Engineer: How does a nanobody grip a helical surface where greasy side chains lie among acidic ones? The target is ClpS, the bacterial ATP-dependent Clp protease adapter protein.

Target sequence: MVAKGSDFETEIKEEIIVAEPRRFKVILLNDDYSTMDFVVEVLMVIFNKNFDEALGVMLKVHNEGRGVCGIYPYDVAETKVSQVKKKAEESGFPLRAILEEC

Starting nanobody: EVQLLESGGGEVQPGGSLRLSCAASGFTISSSTMSWYRQAPGKQREWVSTIFSSGTIFYAESVKGRFTISRDNAKNTLYLQMSSLRAEDTAVYYCAKLGNLKRLFGQIEDLDYWGQGTLVTVKP

Co-folded model of the target and the binder:
Amino acid sequence: MVAKGSDFETEIKEEIIVAEPRRFKVILLNDDYSTMDFVVEVLMVIFNKNFDEALGVMLKVHNEGRGVCGIYPYDVAETKVSQVKKKAEESGFPLRAILEEC
Amino acid sequence: EVQLLESGGGEVQPGGSLRLSCAASGFTISSSTMSWYRQAPGKQREWVSTIFSSGTIFYAESVKGRFTISRDNAKNTLYLQMSSLRAEDTAVYYCAKLGNLKRLFGQIEDLDYWGQGTLVTVKP
Repeated sequence: MVAKGSDFETEIKEEIIVAEPRRFKVILLNDDYSTMDFVVEVLMVIFNKNFDEALGVMLKVHNEGRGVCGIYPYDVAETKVSQVKKKAEESGFPLRAILEEC
Repeated sequence: EVQLLESGGGEVQPGGSLRLSCAASGFTISSSTMSWYRQAPGKQREWVSTIFSSGTIFYAESVKGRFTISRDNAKNTLYLQMSSLRAEDTAVYYCAKLGNLKRLFGQIEDLDYWGQGTLVTVKP
């Protein structure tokens, strides 16, 4: 006789899955009005880049139309996007950032 | 023509202080992003500090709390006040201006204007 009651109950189990947190790129977008020094300042203030790193990202934004500023969990990435929007509005620039899932 | 002339370098004992000056001509420093860099013998150029046209200031971690960048807009002059100097601060110090071009088609060197440098030597 197959004593398989435990086998059936064993197959009814709760699976505990530890998923890695979803990661998002924060990406600055080029525009025709934001100045070089404002973009570099944003990268240093909001994204904690040093000056040479910020110059490099600013050049990518200018040359390629977009530049990755950092990679964060969703809530941090969304906060960074909001900080860029707020700082740009305060300074009179249209600079924007977007999220892109990795 | 953009010109940057550094001065104020010299020899100093460890723990001493110096103030570097950078006289600017051909542009207004208050409307520019200005930086200090340094280069020790045999080493690559190292960023030290930046003051943005907005007045926002940043320092390299290695100099925070010891160096102060400032500007005197009436004299069109940038300063670096250095204190608590250490042997590793020995270098030629350069003043630099970030260019204002929207099109950054060239390299980083096309973005910056530099002075000739002033030597700071921290003995022993």

Analyst: It must cover the hydrophobic groups while leaving the acids water or hydrogen-bond partners. Every complex here is a computed model, and every outcome is a prediction drawn from those models, not a measurement.

Numbering runs sequentially along each chain, without an antibody scheme. Initially, binder Thr33, Tyr37, Trp47, Thr50 and Phe52 surround target Phe51, while the binder's CDR3 loop reaches target Met36, Asp37, Leu59 and His62. Each mutation is in the binder and is judged against the parent sequence, the best design so far.

Engineer: Does isoleucine 108 to valine leave binding unchanged?

Analyst: Yes, predicted binding is about the same. Both side chains rest against target Leu59, so the extra carbon seems dispensable at this CDR3 position. In a tie, the parent sequence stays.

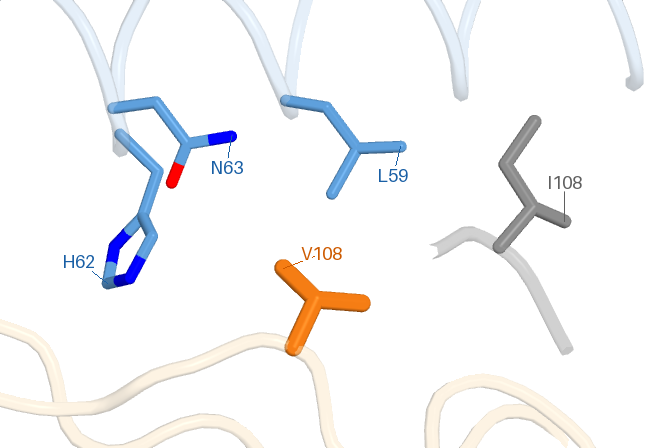
Isoleucine 108 to valine, with the old side chain gray, the new one orange, and target Leu59, His62 and Asn63 blue. The close-ups each come from a single predicted structure, whose polar contacts are dashed; some don't hold up in repeat predictions, and the text doesn't count them.

Engineer: Were the binder to carry phenylalanine 52 to arginine, how would it fare?

Analyst: Far worse, by prediction, so phenylalanine stays. This CDR2 ring lies against target Val40, Glu41, Met44 and Phe51. The arginine variant has no reliable modelled placement, but I infer that a flexible, charged side chain poorly replaces a ring on this mostly greasy patch, even with an acid nearby.

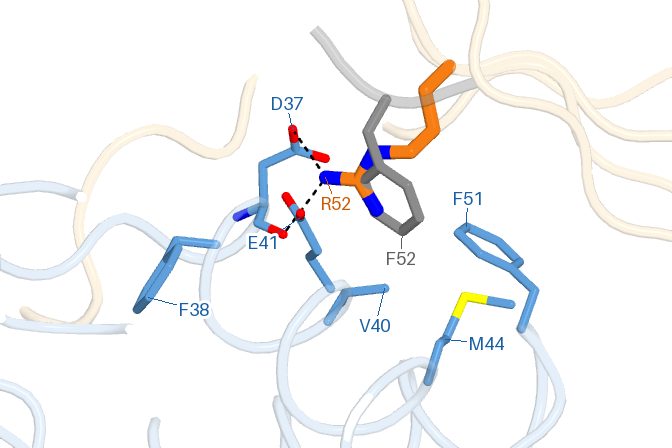
Phenylalanine 52 to arginine, with target Val40, Glu41, Met44 and Phe51.

Engineer: Give me a call on arginine 103 to serine: keep, cut, or indifferent?

Analyst: Indifferent; computed binding is flat. In CDR3, arginine leans on target His62, whereas serine hydrogen-bonds to the backbone of target Asp32. One interaction may offset the other.

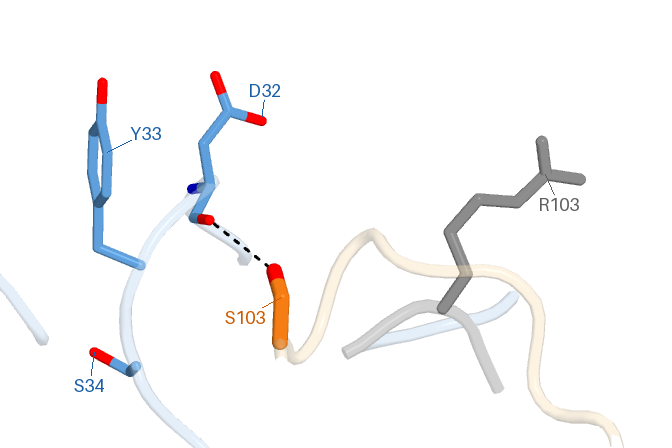
Arginine 103 to serine, with target Asp32, Tyr33 and Ser34.

Engineer: If the threonine 50 to phenylalanine variant were made, would it lose grip?

Analyst: Yes, its predicted grip loosens sharply, so threonine stays. This CDR2 residue sits against target Phe51. The variant yields no trustworthy arrangement to inspect, though a large ring probably crowds the space that the target's own ring needs.

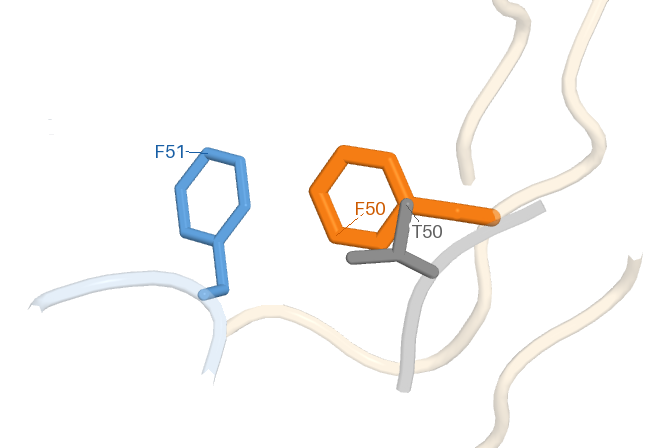
Threonine 50 to phenylalanine, with target Phe51.

Engineer: True or false: phenylalanine 105 to threonine would favor binding.

Analyst: True, as modelled, and Thr105 enters the parent sequence. The CDR3 phenylalanine only grazes target His62, and threonine has no lasting contact, so contacts don't explain the gain. Shedding a little-used hydrophobic ring may suit the loop.

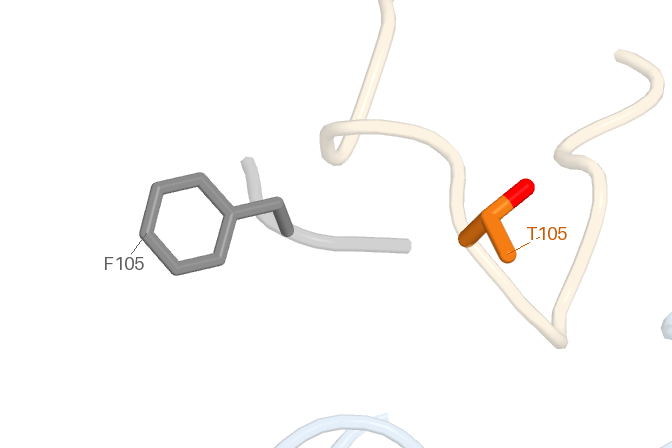
Phenylalanine 105 to threonine, with no target residue near enough to draw.

Engineer: Does leucine 104 to serine leave binding unchanged?

Analyst: No, predicted binding goes up, and Ser104 is carried forward. Neither residue holds a contact with the target from this CDR3 position, and binder Tyr37 loses its packing against target Asp52. The contacts leave this improvement unexplained.

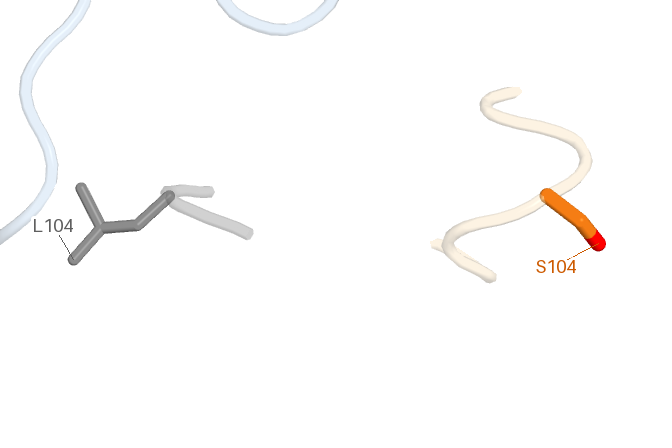
Leucine 104 to serine, with no target residue in drawing range.

Engineer: How would glutamine 107 to serine fare against the parent sequence?

Analyst: Likely on par, the predictions say. Neither side chain consistently reaches the target from CDR3, so shortening this polar residue presumably matters little.

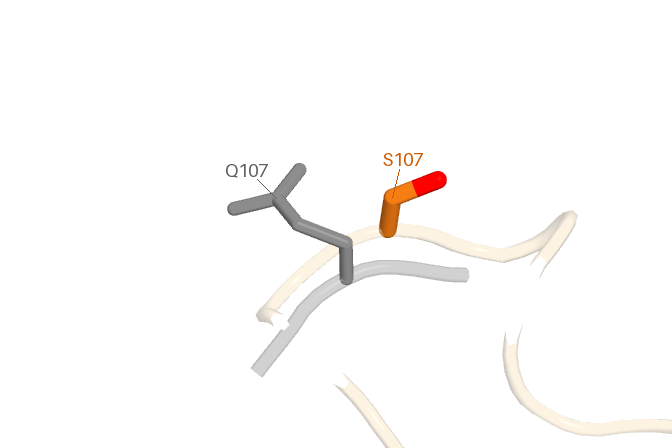
Glutamine 107 to serine, with no target residue close enough to show.

Engineer: Keep, cut, or indifferent on serine 54 to aspartate?

Analyst: Indifferent; expected binding hardly moves. The CDR2 serine hydrogen-bonds to target Glu41, while aspartate puts a negative charge beside that acid. The contacts suggest a penalty that doesn't appear; perhaps water screens the repulsion.

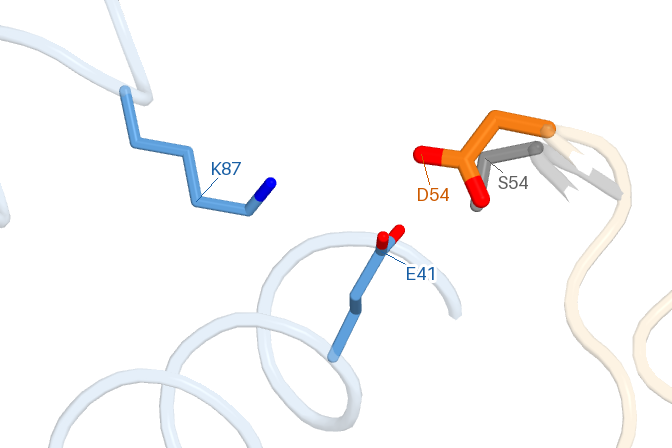
Serine 54 to aspartate, with target Glu41 and Lys87.

Engineer: Would the aspartate 112 to leucine variant lose grip on the target?

Analyst: No, its modelled grip tightens, and Leu112 joins Ser104 and Thr105 in the parent sequence. The CDR3 aspartate only brushes target Phe51 and Leu55, whereas leucine settles against Phe51. Binder Tyr37 also regains its packing on target Asp52, and binder Leu98 picks up target Val40 and Leu55. A carboxylate is costly to strip of water, so a hydrocarbon plausibly suits this greasy neighborhood better.

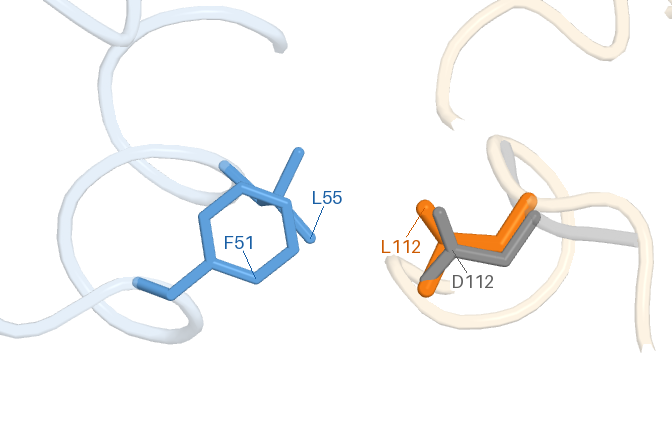
Aspartate 112 to leucine, with target Phe51 and Leu55.

Engineer: True or false: glycine 106 to arginine would favor binding.

Analyst: False; predicted binding is essentially unaffected. Glycine skims target Leu59, and arginine finds no stable partner. Elsewhere in CDR3, Leu101 gains target Met58 while Ile108 loses target Asp52, possibly an even trade.

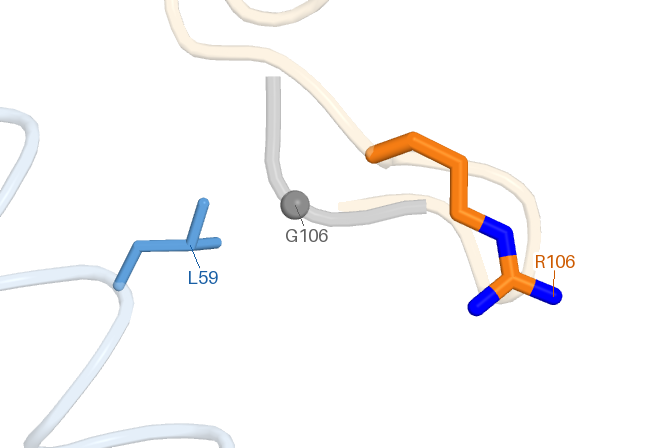
Glycine 106 to arginine, with target Leu59.

Engineer: Does glycine 99 to leucine leave binding unchanged?

Analyst: Yes, roughly unchanged in the models. Despite its bulk, leucine only grazes target Met36, as glycine does. Further changes in CDR3 are mixed: binder Ile108 exchanges target Asp52 for Gly56, and binder Leu98 loses target Leu55. Added hydrocarbon seems to earn little unless it is buried.

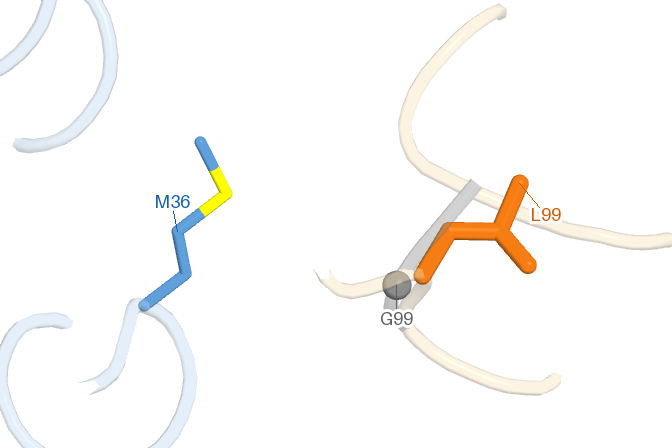
Glycine 99 to leucine, with target Met36.

Engineer: Were the binder to carry serine 104 to threonine, how would it compare?

Analyst: It is predicted to match the parent sequence. Both residues are small and carry a hydroxyl, and neither stays in touch with the target, so the added methyl apparently has little to do.

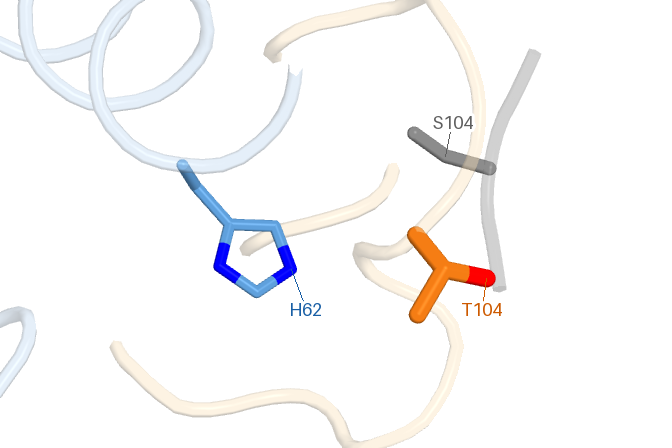
Serine 104 to threonine, with target His62.

Engineer: What is your call on isoleucine 108 to proline?

Analyst: Indifferent; computed binding is level. In the current parent sequence, isoleucine meets target Asp52 and Leu55, while proline covers target Leu55, Gly56 and Leu59. Together with valine, this suggests that several nonpolar shapes serve here.

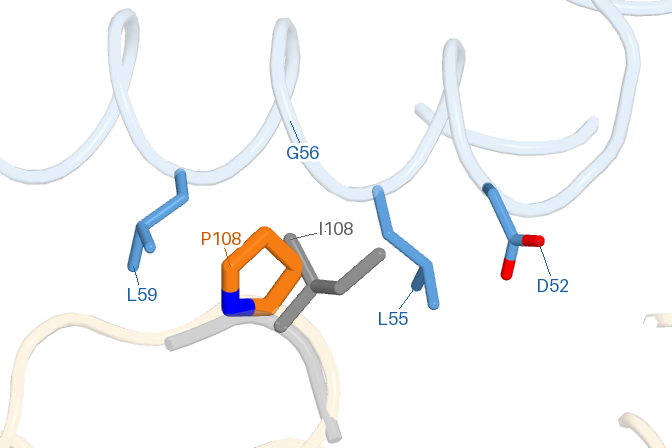
Isoleucine 108 to proline, with target Asp52, Leu55, Gly56 and Leu59.

Engineer: Would serine 104 to isoleucine loosen the binder's grip?

Analyst: No, its expected grip stays about the same, although isoleucine reaches target His62 and serine has no regular partner. Since isoleucine is as greasy as leucine, polarity alone cannot readily explain serine's earlier advantage.

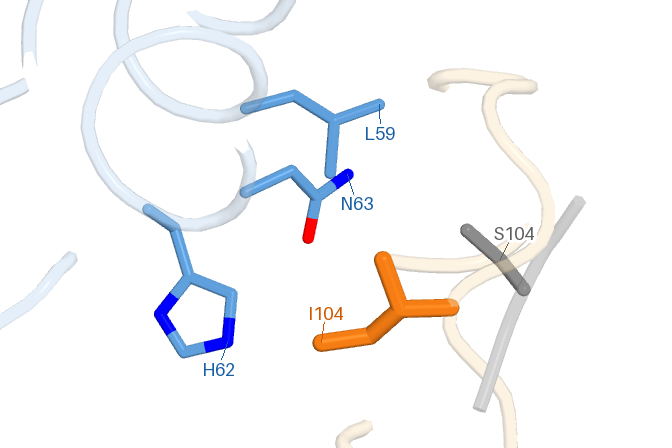
Serine 104 to isoleucine, with target Leu59, His62 and Asn63.

Engineer: True or false: leucine 111 to valine would favor binding.

Analyst: False; modelled binding holds steady. This CDR3 leucine spans target Leu55, Met58 and Leu59. The shorter valine gives up Met58, but binder Ile108 gains target Leu59, which may compensate.

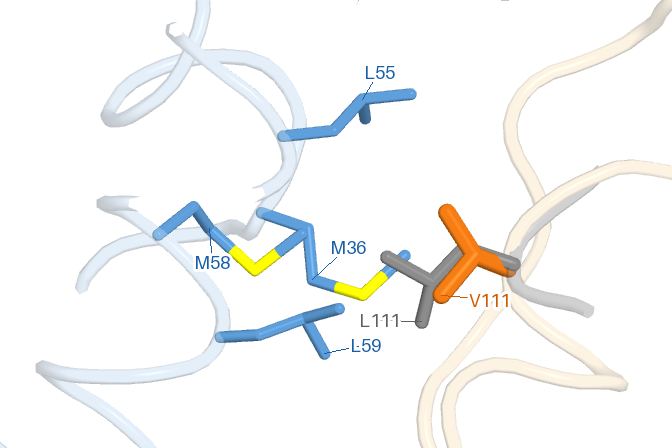
Leucine 111 to valine, with target Met36, Leu55, Met58 and Leu59.

Engineer: Does serine 35 to glycine leave binding unchanged?

Analyst: Yes, the prediction is much the same. The CDR1 serine touches target Phe51, and glycine lets that contact go. Binder Leu98 also loses target Val40 and Leu55, while binder Leu101 gains target Met58. The contacts don't make clear why the losses cost so little.

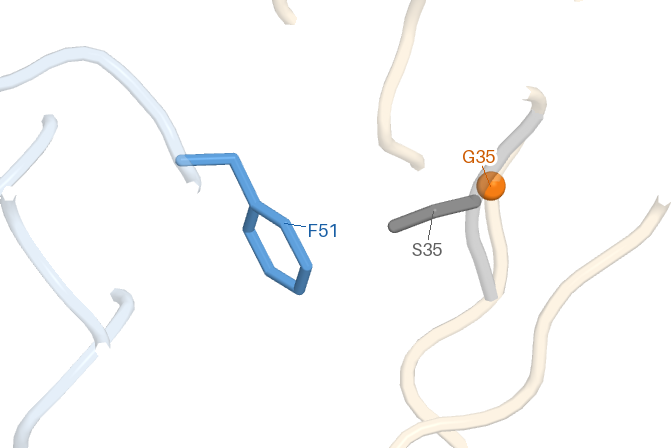
Serine 35 to glycine, with target Phe51.

Engineer: How would a binder carrying leucine 101 to alanine fare?

Analyst: About as well as the parent sequence, by prediction. Leucine lies against target Met36, and alanine makes no persistent contact. This CDR3 interaction appears expendable, perhaps because binder Leu98 also covers that methionine.

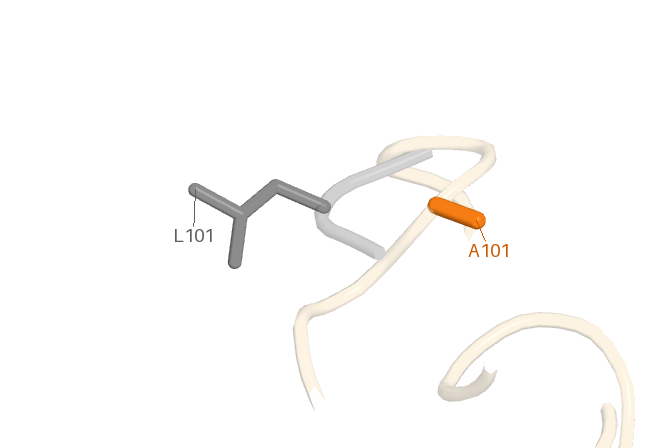
Leucine 101 to alanine, with no target residue near enough to appear.

Engineer: Keep, cut, or indifferent on asparagine 100 to serine?

Analyst: Indifferent; predicted binding is flat. The CDR3 asparagine has no settled contact, and serine just brushes target Met36. Binder Leu101 gains target Met58, binder Ile108 trades target Asp52 for Gly56, and binder Leu98 loses target Val40 and Leu55. The loop seems to redistribute its packing without net benefit.

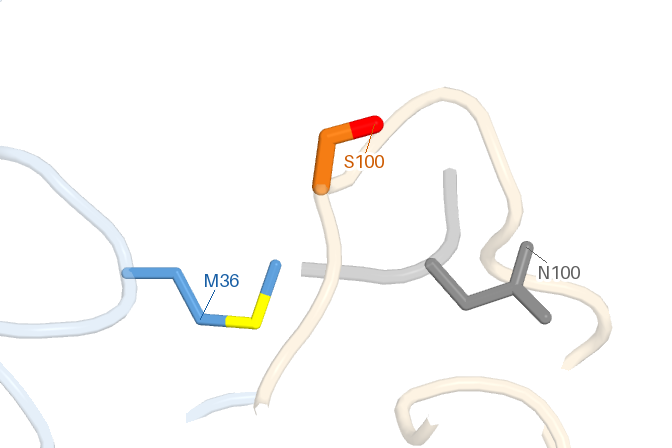
Asparagine 100 to serine, with target Met36.

Engineer: If the serine 54 to asparagine variant were made, would it lose grip?

Analyst: No, its computed grip is about the same. Asparagine preserves the hydrogen bond to target Glu41, although binder Thr56 loses its own bond to that acid. The backbone of binder Thr33 also loses its bond to target Asp37, and binder Leu98 leaves target Val40. As with aspartate, the outcome is milder than the contacts suggest.

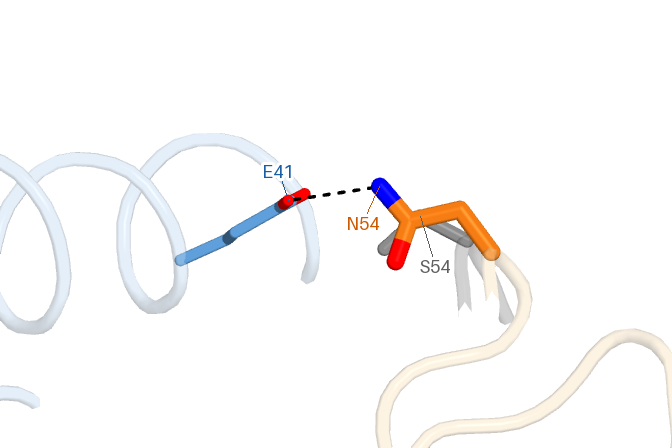
Serine 54 to asparagine, with target Glu41.

Engineer: Which design ranks best overall?

Analyst: The one combining phenylalanine 105 to threonine, leucine 104 to serine and aspartate 112 to leucine. It is predicted to bind far better than the start, with a confidently modelled interface.

Final sequence: EVQLLESGGGEVQPGGSLRLSCAASGFTISSSTMSWYRQAPGKQREWVSTIFSSGTIFYAESVKGRFTISRDNAKNTLYLQMSSLRAEDTAVYYCAKLGNLKRSTGQIEDLLYWGQGTLVTVKP

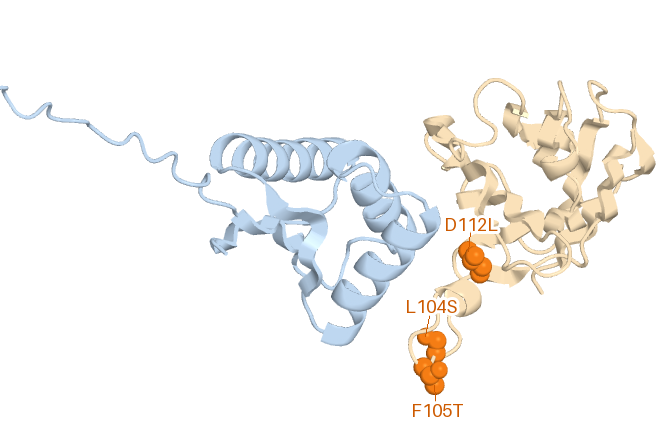
The whole final complex, with the target pale blue, the binder pale orange and the side chains that differ from the start as orange spheres.

Engineer: What does this target want from a binder?

Analyst: The predictions favor a close-fitting, uncharged surround for target Phe51, formed by binder Thr33, Ser35, Tyr37, Trp47, Thr50 and Leu112. Binder Phe52 and Phe58 cover the patch around target Met44, and binder Leu98, Ile108 and Leu111 gather around target Leu55. The target's Asp37, Asp52 and Glu41 receive hydrogen bonds from binder Thr33, Tyr37, and Ser54 with Thr56, respectively. Several of these binder positions are never varied, so their importance rests on modelled contacts alone.

The clearest predicted preferences in the binder are a compact threonine at 50, an aromatic ring at 52 and a hydrophobic leucine at 112. Threonine also outranks phenylalanine at 105, and serine outranks leucine at 104, for uncertain reasons. Position 54 accepts several small polar residues, and 108 and 111 tolerate smaller nonpolar ones. Above all, the predictions favor avoiding bulk at 50, arginine at 52 and an acid at 112.